Reading nanobody changes against a DUF2007 domain

The starting design is a nanobody of 122 residues, modelled against a DUF2007 domain-containing protein from Rhodobacterales. All structures and binding outcomes here come from computation, and none has been measured.

Target sequence: MKELLRTTDPTVIAFATVLLEGEGITAFAMDVHMSILDGSLGILPQRLMVADRDLFMARAILNDNGVEVLA

Starting nanobody: QVQLQESGGGLVQAGGSLRLSCAVSGSISNIIANGWYRQAPGKQREFVASILSSGMELYRDSVKGRFTISRDNAKNTVYLQMNSLKPEDTAVYYCNAIKQVSPGSYRYQQYWGQGTQVTVSS

This is the structural model for those sequences.
Amino acid sequence: MKELLRTTDPTVIAFATVLLEGEGITAFAMDVHMSILDGSLGILPQRLMVADRDLFMARAILNDNGVEVLA
Amino acid sequence: QVQLQESGGGLVQAGGSLRLSCAVSGSISNIIANGWYRQAPGKQREFVASILSSGMELYRDSVKGRFTISRDNAKNTVYLQMNSLKPEDTAVYYCNAIKQVSPGSYRYQQYWGQGTQVTVSS
Repeated sequence: MKELLRTTDPTVIAFATVLLEGEGITAFAMDVHMSILDGSLGILPQRLMVADRDLFMARAILNDNGVEVLA
Repeated sequence: QVQLQESGGGLVQAGGSLRLSCAVSGSISNIIANGWYRQAPGKQREFVASILSSGMELYRDSVKGRFTISRDNAKNTVYLQMNSLKPEDTAVYYCNAIKQVSPGSYRYQQYWGQGTQVTVSS
């Protein structure tokens, strides 16, 4: 699994997931735990994950739809 | 159940403008995104613009700077202002809503309108 994007805005996660599933790509939303963020975070981001084989196409789909992704 | 009804389509010359409206009704709580998609004859439906409940606006690259999405929450209406129209923008335009199945759920449901025709002549 590879991280496609990370955001504190759950509506971005929802939107990206629907776009990808419309193209046949399954995406998984995961919360980022406090221990990963070193203990002082008040807002926990979510990560959107895809299979390694889908990463290139998923990035292209999201970029074509205005969703900023990790480089 | 969410019902969506588009209006404002029509015939316009290249370089012109149109404003599409999408009236949203029914069980509208927990809508997290409203958007516009389009489909030209013989092509697949493609994303145009979306406005998220956070207020974030997203656009297809080919329409950035020409199209503006907005939402009037008092009227439950979503608008697409289309400026500097090109013949390539000719399509049936569909409005869309994404709703959480329940508050705090990771499950989402998509709703579609019936479409409005936009024709841009050269």

Residues are numbered sequentially along each chain, without an antibody numbering scheme. The nanobody sits against a target helix bearing Thr11, Val12, Ala14, Phe15 and Val18. Target Phe15 is surrounded by the binder's framework Phe47, its CDR2 residues Ser50, Leu52 and Leu58, and its CDR3 residue Ile98. Binder Ile32 and Tyr108 meet target Ala14, while Tyr108 and Gln110 lie against target Val18. Hydrogen bonds join binder Ser54 to target Asp9 and binder Tyr106 to target Gln46.

Each candidate changes the binder and is compared with the running best, which is initially the starting design.

1. Problem: What happens when CDR2 takes the change Leu58 to Ile? Solution: The candidate is predicted to bind better and becomes the running best. Leucine touches target Phe15, and isoleucine keeps that contact while reaching the target's loop residues Gly66 and Val67. Binder Phe47 also gains target Leu19, and binder Asp61 meets target Asp64. Branching closer to the backbone may fit the same hydrophobic bulk more snugly between helix and loop.

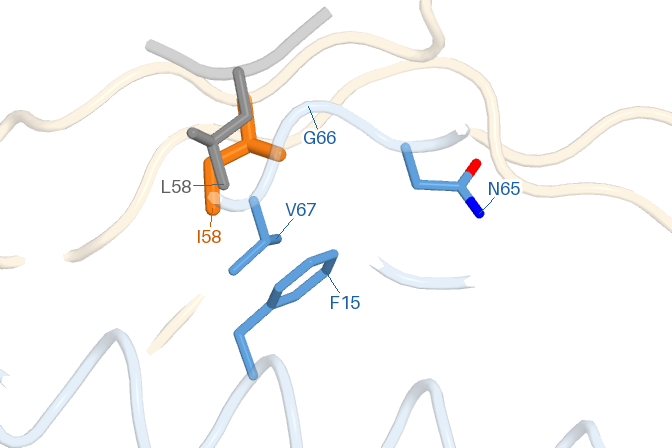
Leu58 to Ile near target Phe15, Gly66 and Val67, with the old side chain gray, the new one orange and target residues blue. Here and below, any dashes link polar atoms that lie close in one sampled model; the description keeps to bonds found in a majority of the models.

2. Problem: How does the design fare with Ile32 to Met, Leu52 to Pro and Tyr106 to Trp together? Solution: It is a far poorer predicted binder, so the running best stays. No reliable pose emerges. Previously, Ile32 touches target Ala14, Leu52 covers target Thr11, Val12 and Phe15, and Tyr106 rests on target Ala29 while hydrogen bonding to Gln46. Proline could distort CDR2 and tryptophan could crowd its neighbours, but the effects cannot be separated.

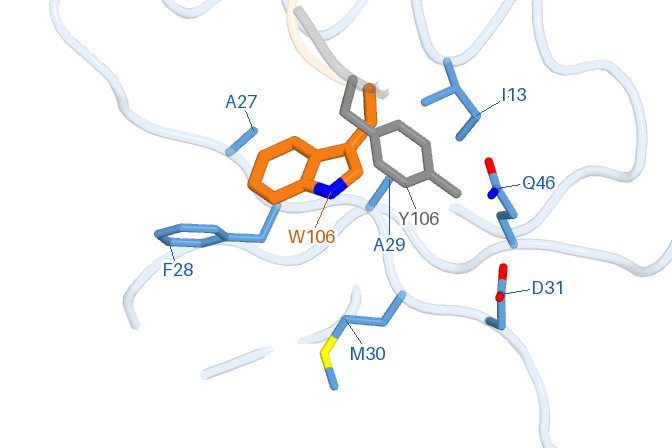
Tyr106 to Trp, with target Ala29, Asp31 and Gln46 among the residues drawn.

3. Problem: What follows from Tyr108 to His in CDR3? Solution: The candidate is predicted to bind worse and is set aside. Tyrosine lies across Ala14, Thr17 and Val18 of the target helix, whereas histidine retains only Val18. The smaller, more polar ring probably covers this largely nonpolar surface less well.

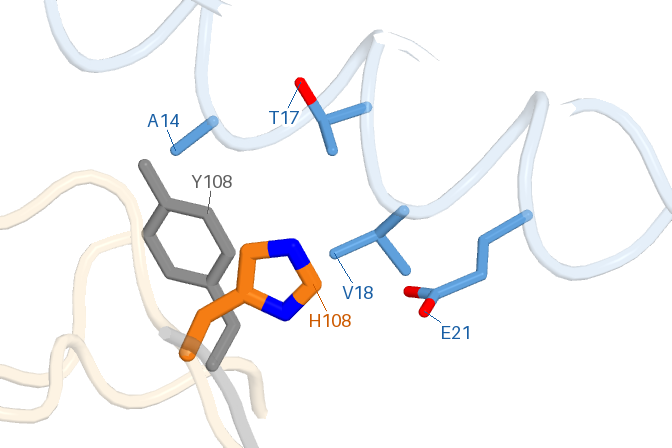
Tyr108 to His beside target Ala14, Thr17, Val18 and Glu21.

4. Problem: And what of Tyr108 to Ser? Solution: This is a poorer predicted binder, and Tyr108 remains. The complex cannot be placed with confidence, so serine's contacts are unknown. It keeps a hydroxyl but lacks the ring, and is presumably too short to span target Ala14, Thr17 and Val18.

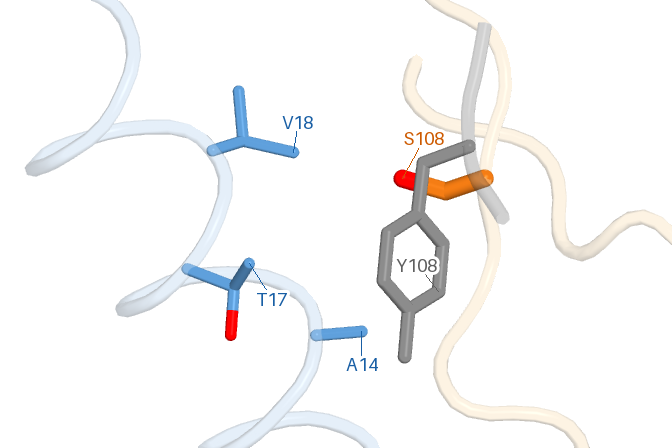
Tyr108 to Ser with target Ala14, Thr17 and Val18.

5. Problem: In CDR1, what is the effect of Ile32 to Val? Solution: The design is predicted to bind better, and Val32 is carried forward. Isoleucine touches target Ala14, while valine touches Thr11 as well, and binder Ile98 regains contact with target Phe15. Trimming a carbon from a branched hydrophobic side chain may let the binder settle closer to the helix.

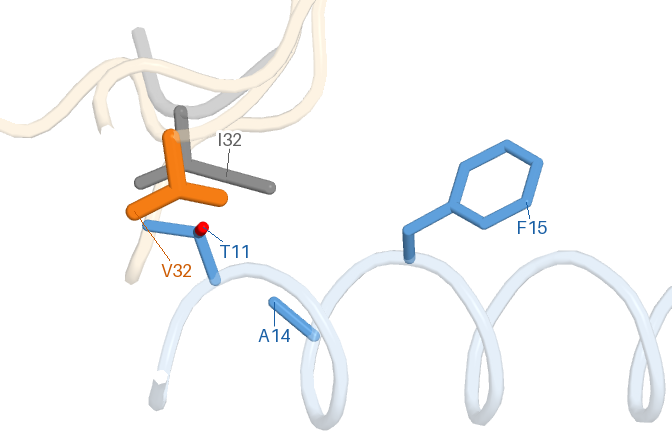
Ile32 to Val next to target Thr11, Ala14 and Phe15.

6. Problem: What does Glu57 to Arg do in CDR2? Solution: It gives a better predicted binder, which becomes the running best. Neither side chain holds a lasting contact with the target, so contacts do not explain the gain. The target carries a net negative charge, and swapping a negative residue for a positive one might help at a distance.

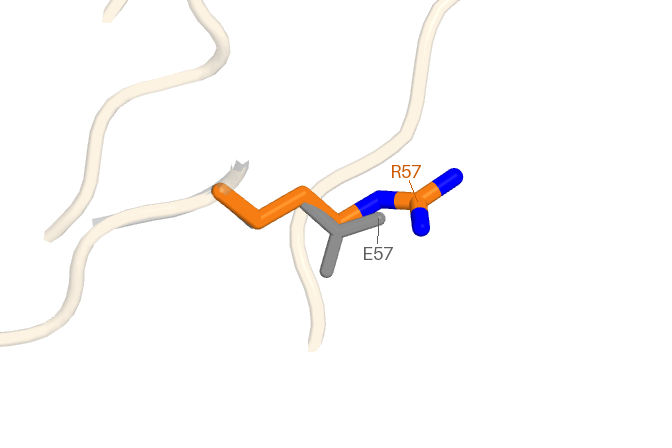
Glu57 to Arg, with no target residue near enough to draw.

7. Problem: What comes of combining Val32 to Glu, Tyr106 to Val and Gln110 to Met? Solution: The candidate is predicted to bind far worse and is dropped. It has no dependable pose. In the running best, Val32 touches target Thr11 and Ala14, and Gln110 touches target Val18. Tyr106 lies on the target's strands at Ala29 and Gln46, hydrogen bonding to Asp31 and Gln46. Glutamate brings charge to a mostly nonpolar patch and valine cannot form tyrosine's side-chain bonds, though no single change can be blamed.

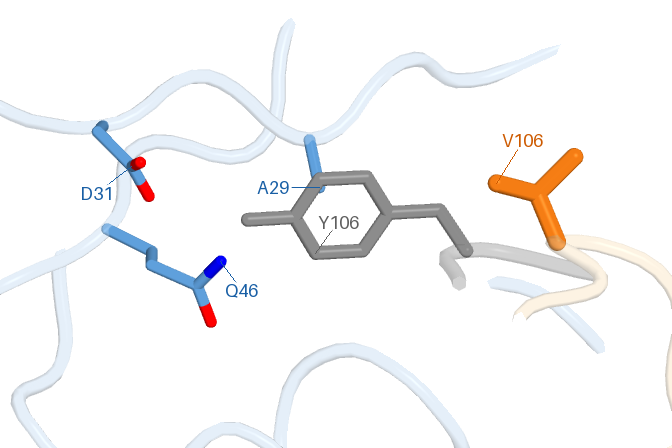
Tyr106 to Val opposite target Ala29, Asp31 and Gln46.

8. Problem: How does the design respond to Ser29 to Phe in CDR1? Solution: It is predicted to bind about as well as before, and Ser29 stays. Neither residue engages the target consistently, so the added ring apparently finds nothing there to cover.

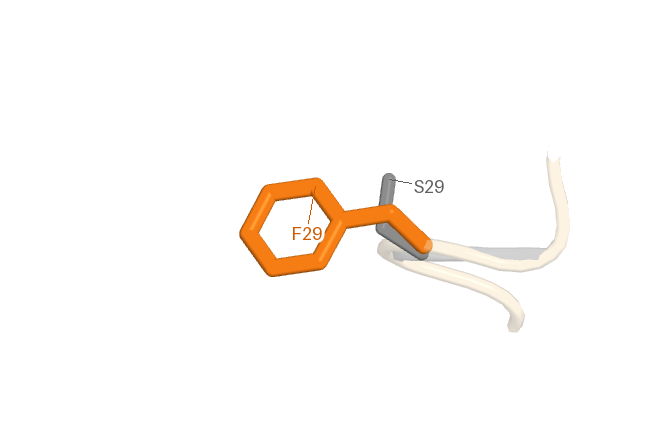
Ser29 to Phe, with no target residue within drawing range.

9. Problem: What results from Ser54 to His, Tyr106 to Asn and Gln110 to Tyr? Solution: A far poorer predicted binder results, and none of these changes is kept. The pose is too uncertain to read. Beforehand, Ser54 hydrogen bonds to target Asp9 and Thr11, Tyr106 bonds to target Asp31 and Gln46, and Gln110 rests on target Val18. The new rings may be too bulky, or asparagine too short, but this candidate cannot say which.

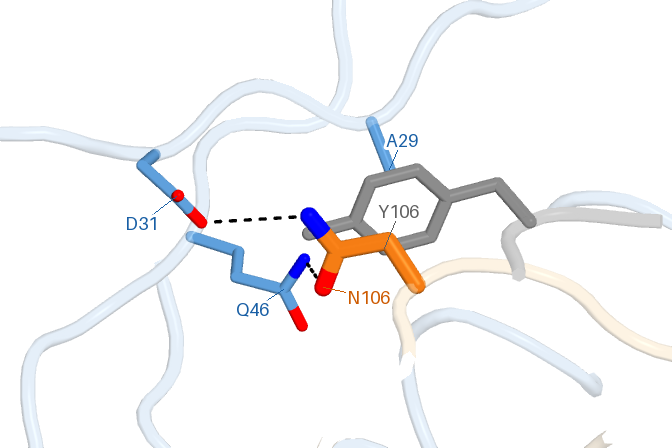
Tyr106 to Asn alongside target Ala29, Asp31 and Gln46.

10. Problem: Where does Tyr108 to Asn leave the design? Solution: It is predicted to bind far worse, so the running best stands. Asparagine holds on to target Val18 but loses Ala14 and Thr17. A short polar amide seems ill suited to covering this helix face. Histidine keeps the same contact at a smaller cost, so contacts alone do not explain the size of the drop.

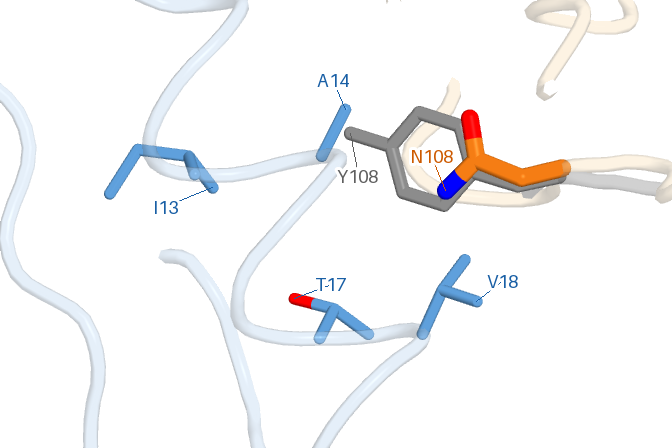
Tyr108 to Asn near target Ile13, Ala14, Thr17 and Val18.

11. Problem: What does Tyr106 to Leu do by itself in CDR3? Solution: The candidate is a poorer predicted binder, and tyrosine is retained. Leucine still touches target Ala29, but the packing against Gln46 and the hydrogen bonds to Asp31 and Gln46 disappear. This partly polar strand surface appears to suit a long side chain with a hydrogen-bonding tip.

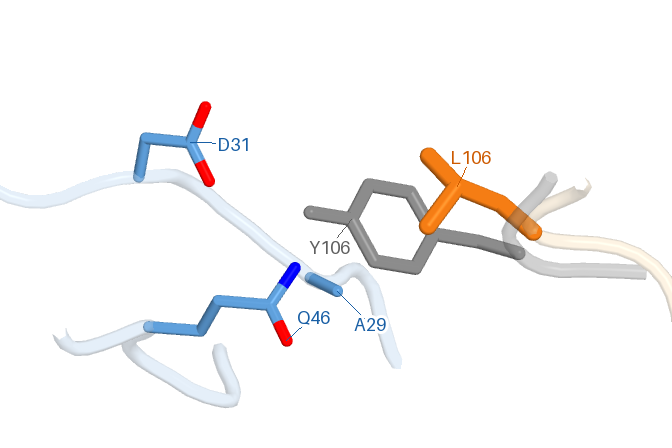
Tyr106 to Leu facing target Ala29, Asp31 and Gln46.

12. Problem: In CDR2, how does Leu52 to Val turn out? Solution: The design is predicted to bind far worse, and Leu52 stays. Leucine nestles among target Thr11, Val12 and Phe15, while valine yields no trustworthy pose. Both are hydrophobic, so reach and shape probably matter, with the shorter valine perhaps leaving a gap against the helix.

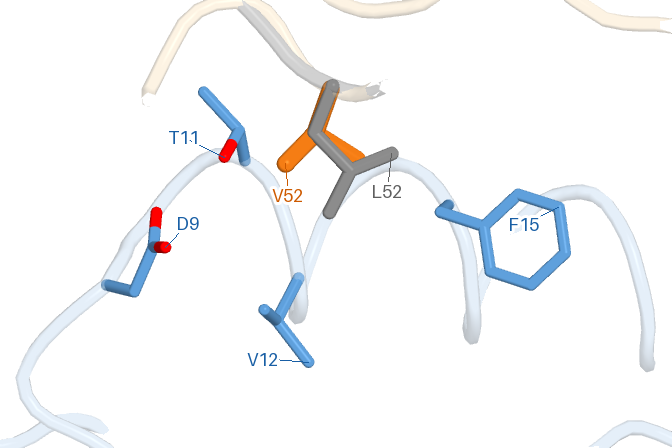
Leu52 to Val among target Asp9, Thr11, Val12 and Phe15.

13. Problem: What is the joint effect of Asn34 to Val in CDR1, Met56 to Leu in CDR2 and Pro103 to Ser in CDR3? Solution: They give a better predicted binder, and all enter the running best. Positions 34 and 103 have no persistent target contact before or after, and Leu56 only grazes target Asp9 and Val12, as methionine does. The contacts leave the gain unexplained, and no change can be credited individually.

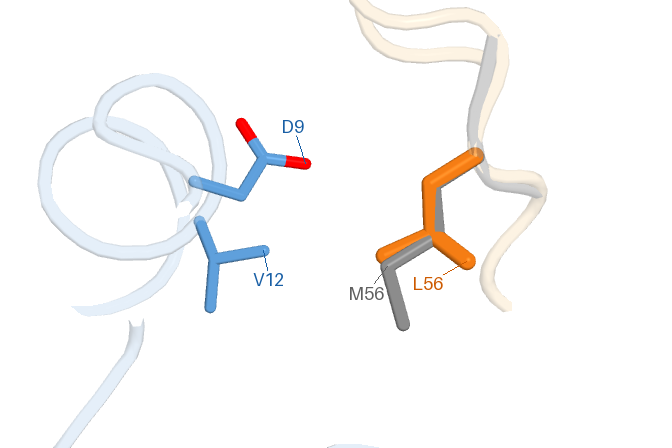
Met56 to Leu beside target Asp9 and Val12.

14. Problem: What happens with Ser105 to Pro in CDR3? Solution: Predicted binding is essentially unchanged, and the change is not adopted. Neither residue stays in touch with the target. Elsewhere, binder Val32 loses target Ala14 and binder Tyr106 loses its hydrogen bond to target Asp31, which suggests that small shifts in these contacts can be tolerated.

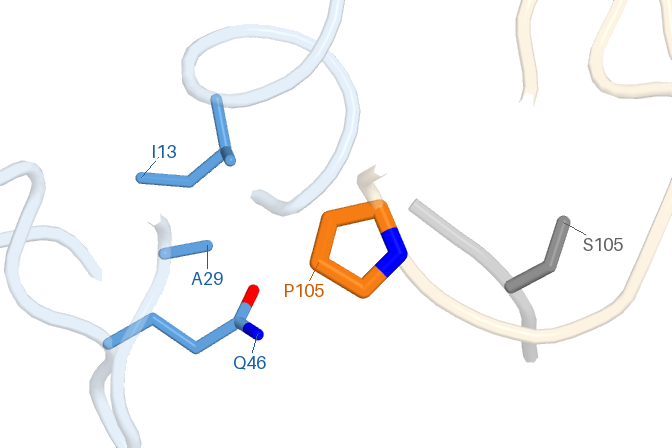
Ser105 to Pro, with the old binder laid onto the new pose, near target Ile13, Ala29 and Gln46.

15. Problem: How does Lys99 to Gln in CDR3 compare? Solution: The candidate is a similar predicted binder, so Lys99 remains. Neither lysine nor glutamine makes a stable target contact. Removing this positive charge has no clear cost, which cautions against reading the Arg57 result as a general rule about charge.

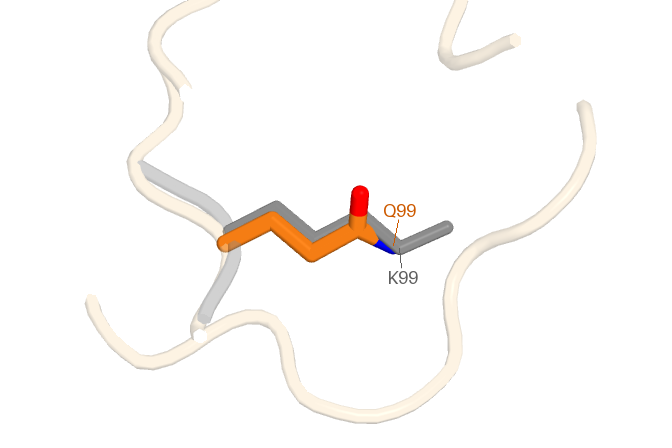
Lys99 to Gln, with no target residue close enough to show.

16. Problem: What does Leu56 to Tyr bring to CDR2? Solution: The design is predicted to bind worse, and Leu56 is kept. Leucine brushes target Asp9 and Val12, whereas tyrosine presses on Val12. The firmer contact does not account for the loss, though the larger ring may sit awkwardly at this edge of the interface.

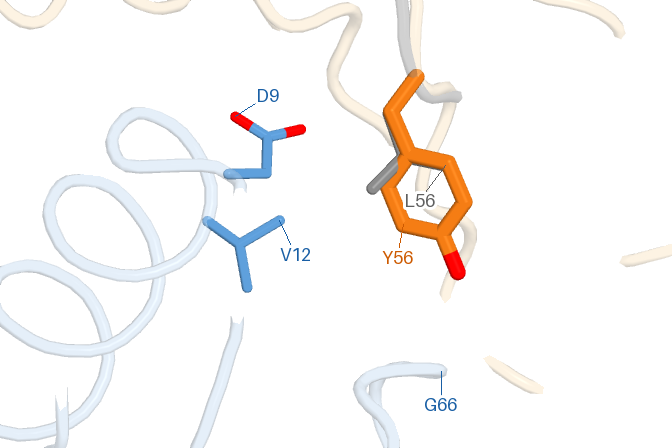
Leu56 to Tyr near target Asp9, Val12 and Gly66.

17. Problem: What is the outcome of Tyr108 to Met? Solution: It makes a poorer predicted binder, and the running best holds. Methionine reaches target Ala14 and Val18 but misses Thr17, and binder Val32 loses Ala14. Taken with histidine, serine and asparagine, this suggests that the position needs tyrosine's broad, flat coverage as well as nonpolar character.

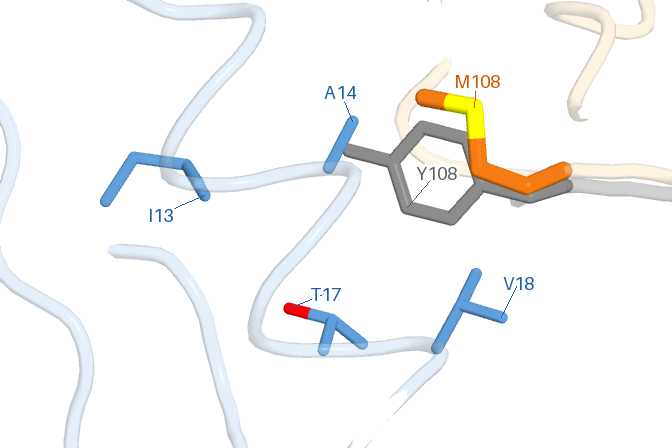
Tyr108 to Met against target Ile13, Ala14, Thr17 and Val18.

The overall best is candidate 13, carrying Ile32 to Val, Asn34 to Val, Met56 to Leu, Glu57 to Arg, Leu58 to Ile and Pro103 to Ser. It is predicted to bind far better than the starting design, with moderate confidence in the modelled interface.

Final nanobody: QVQLQESGGGLVQAGGSLRLSCAVSGSISNIVAVGWYRQAPGKQREFVASILSSGLRIYRDSVKGRFTISRDNAKNTVYLQMNSLKPEDTAVYYCNAIKQVSSGSYRYQQYWGQGTQVTVSS

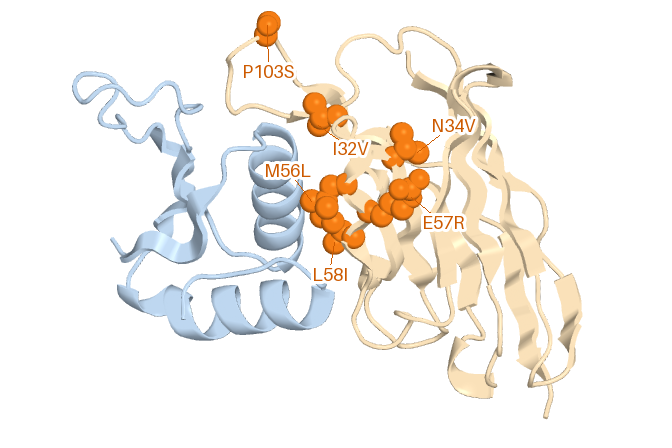
The whole final complex, with the target pale blue, the binder pale orange and side chains that differ from the start as orange spheres.

Against this target, the predictions favor closely fitted, mostly hydrophobic coverage of the helix from Thr11 to Leu19. Binder Phe47, Ser50, Leu52, Ile58 and Ile98 enclose target Phe15. Position 52 prefers leucine to the shorter valine, position 58 benefits from isoleucine reaching target Gly66 and Val67, and position 32 suits a compact valine beside target Ala14. Position 108 favors tyrosine's broad ring across target Ala14, Thr17 and Val18.

Around that patch, the preferred design keeps hydrogen bonds from binder Tyr106 to target Asp31 and Gln46, and from binder Ser54 to target Asp9 and Thr11, although Ser54 is never changed alone. Arg57 is favored without any steady contact. Binder Asp61 forms a backbone hydrogen bond with target Asp64, but this brings like charges close, and no candidate tests an alternative.

The predictions argue against shortening Leu52, putting smaller or more flexible side chains at 108, replacing Tyr106 with a purely nonpolar residue such as leucine, and placing a bulky tyrosine at 56.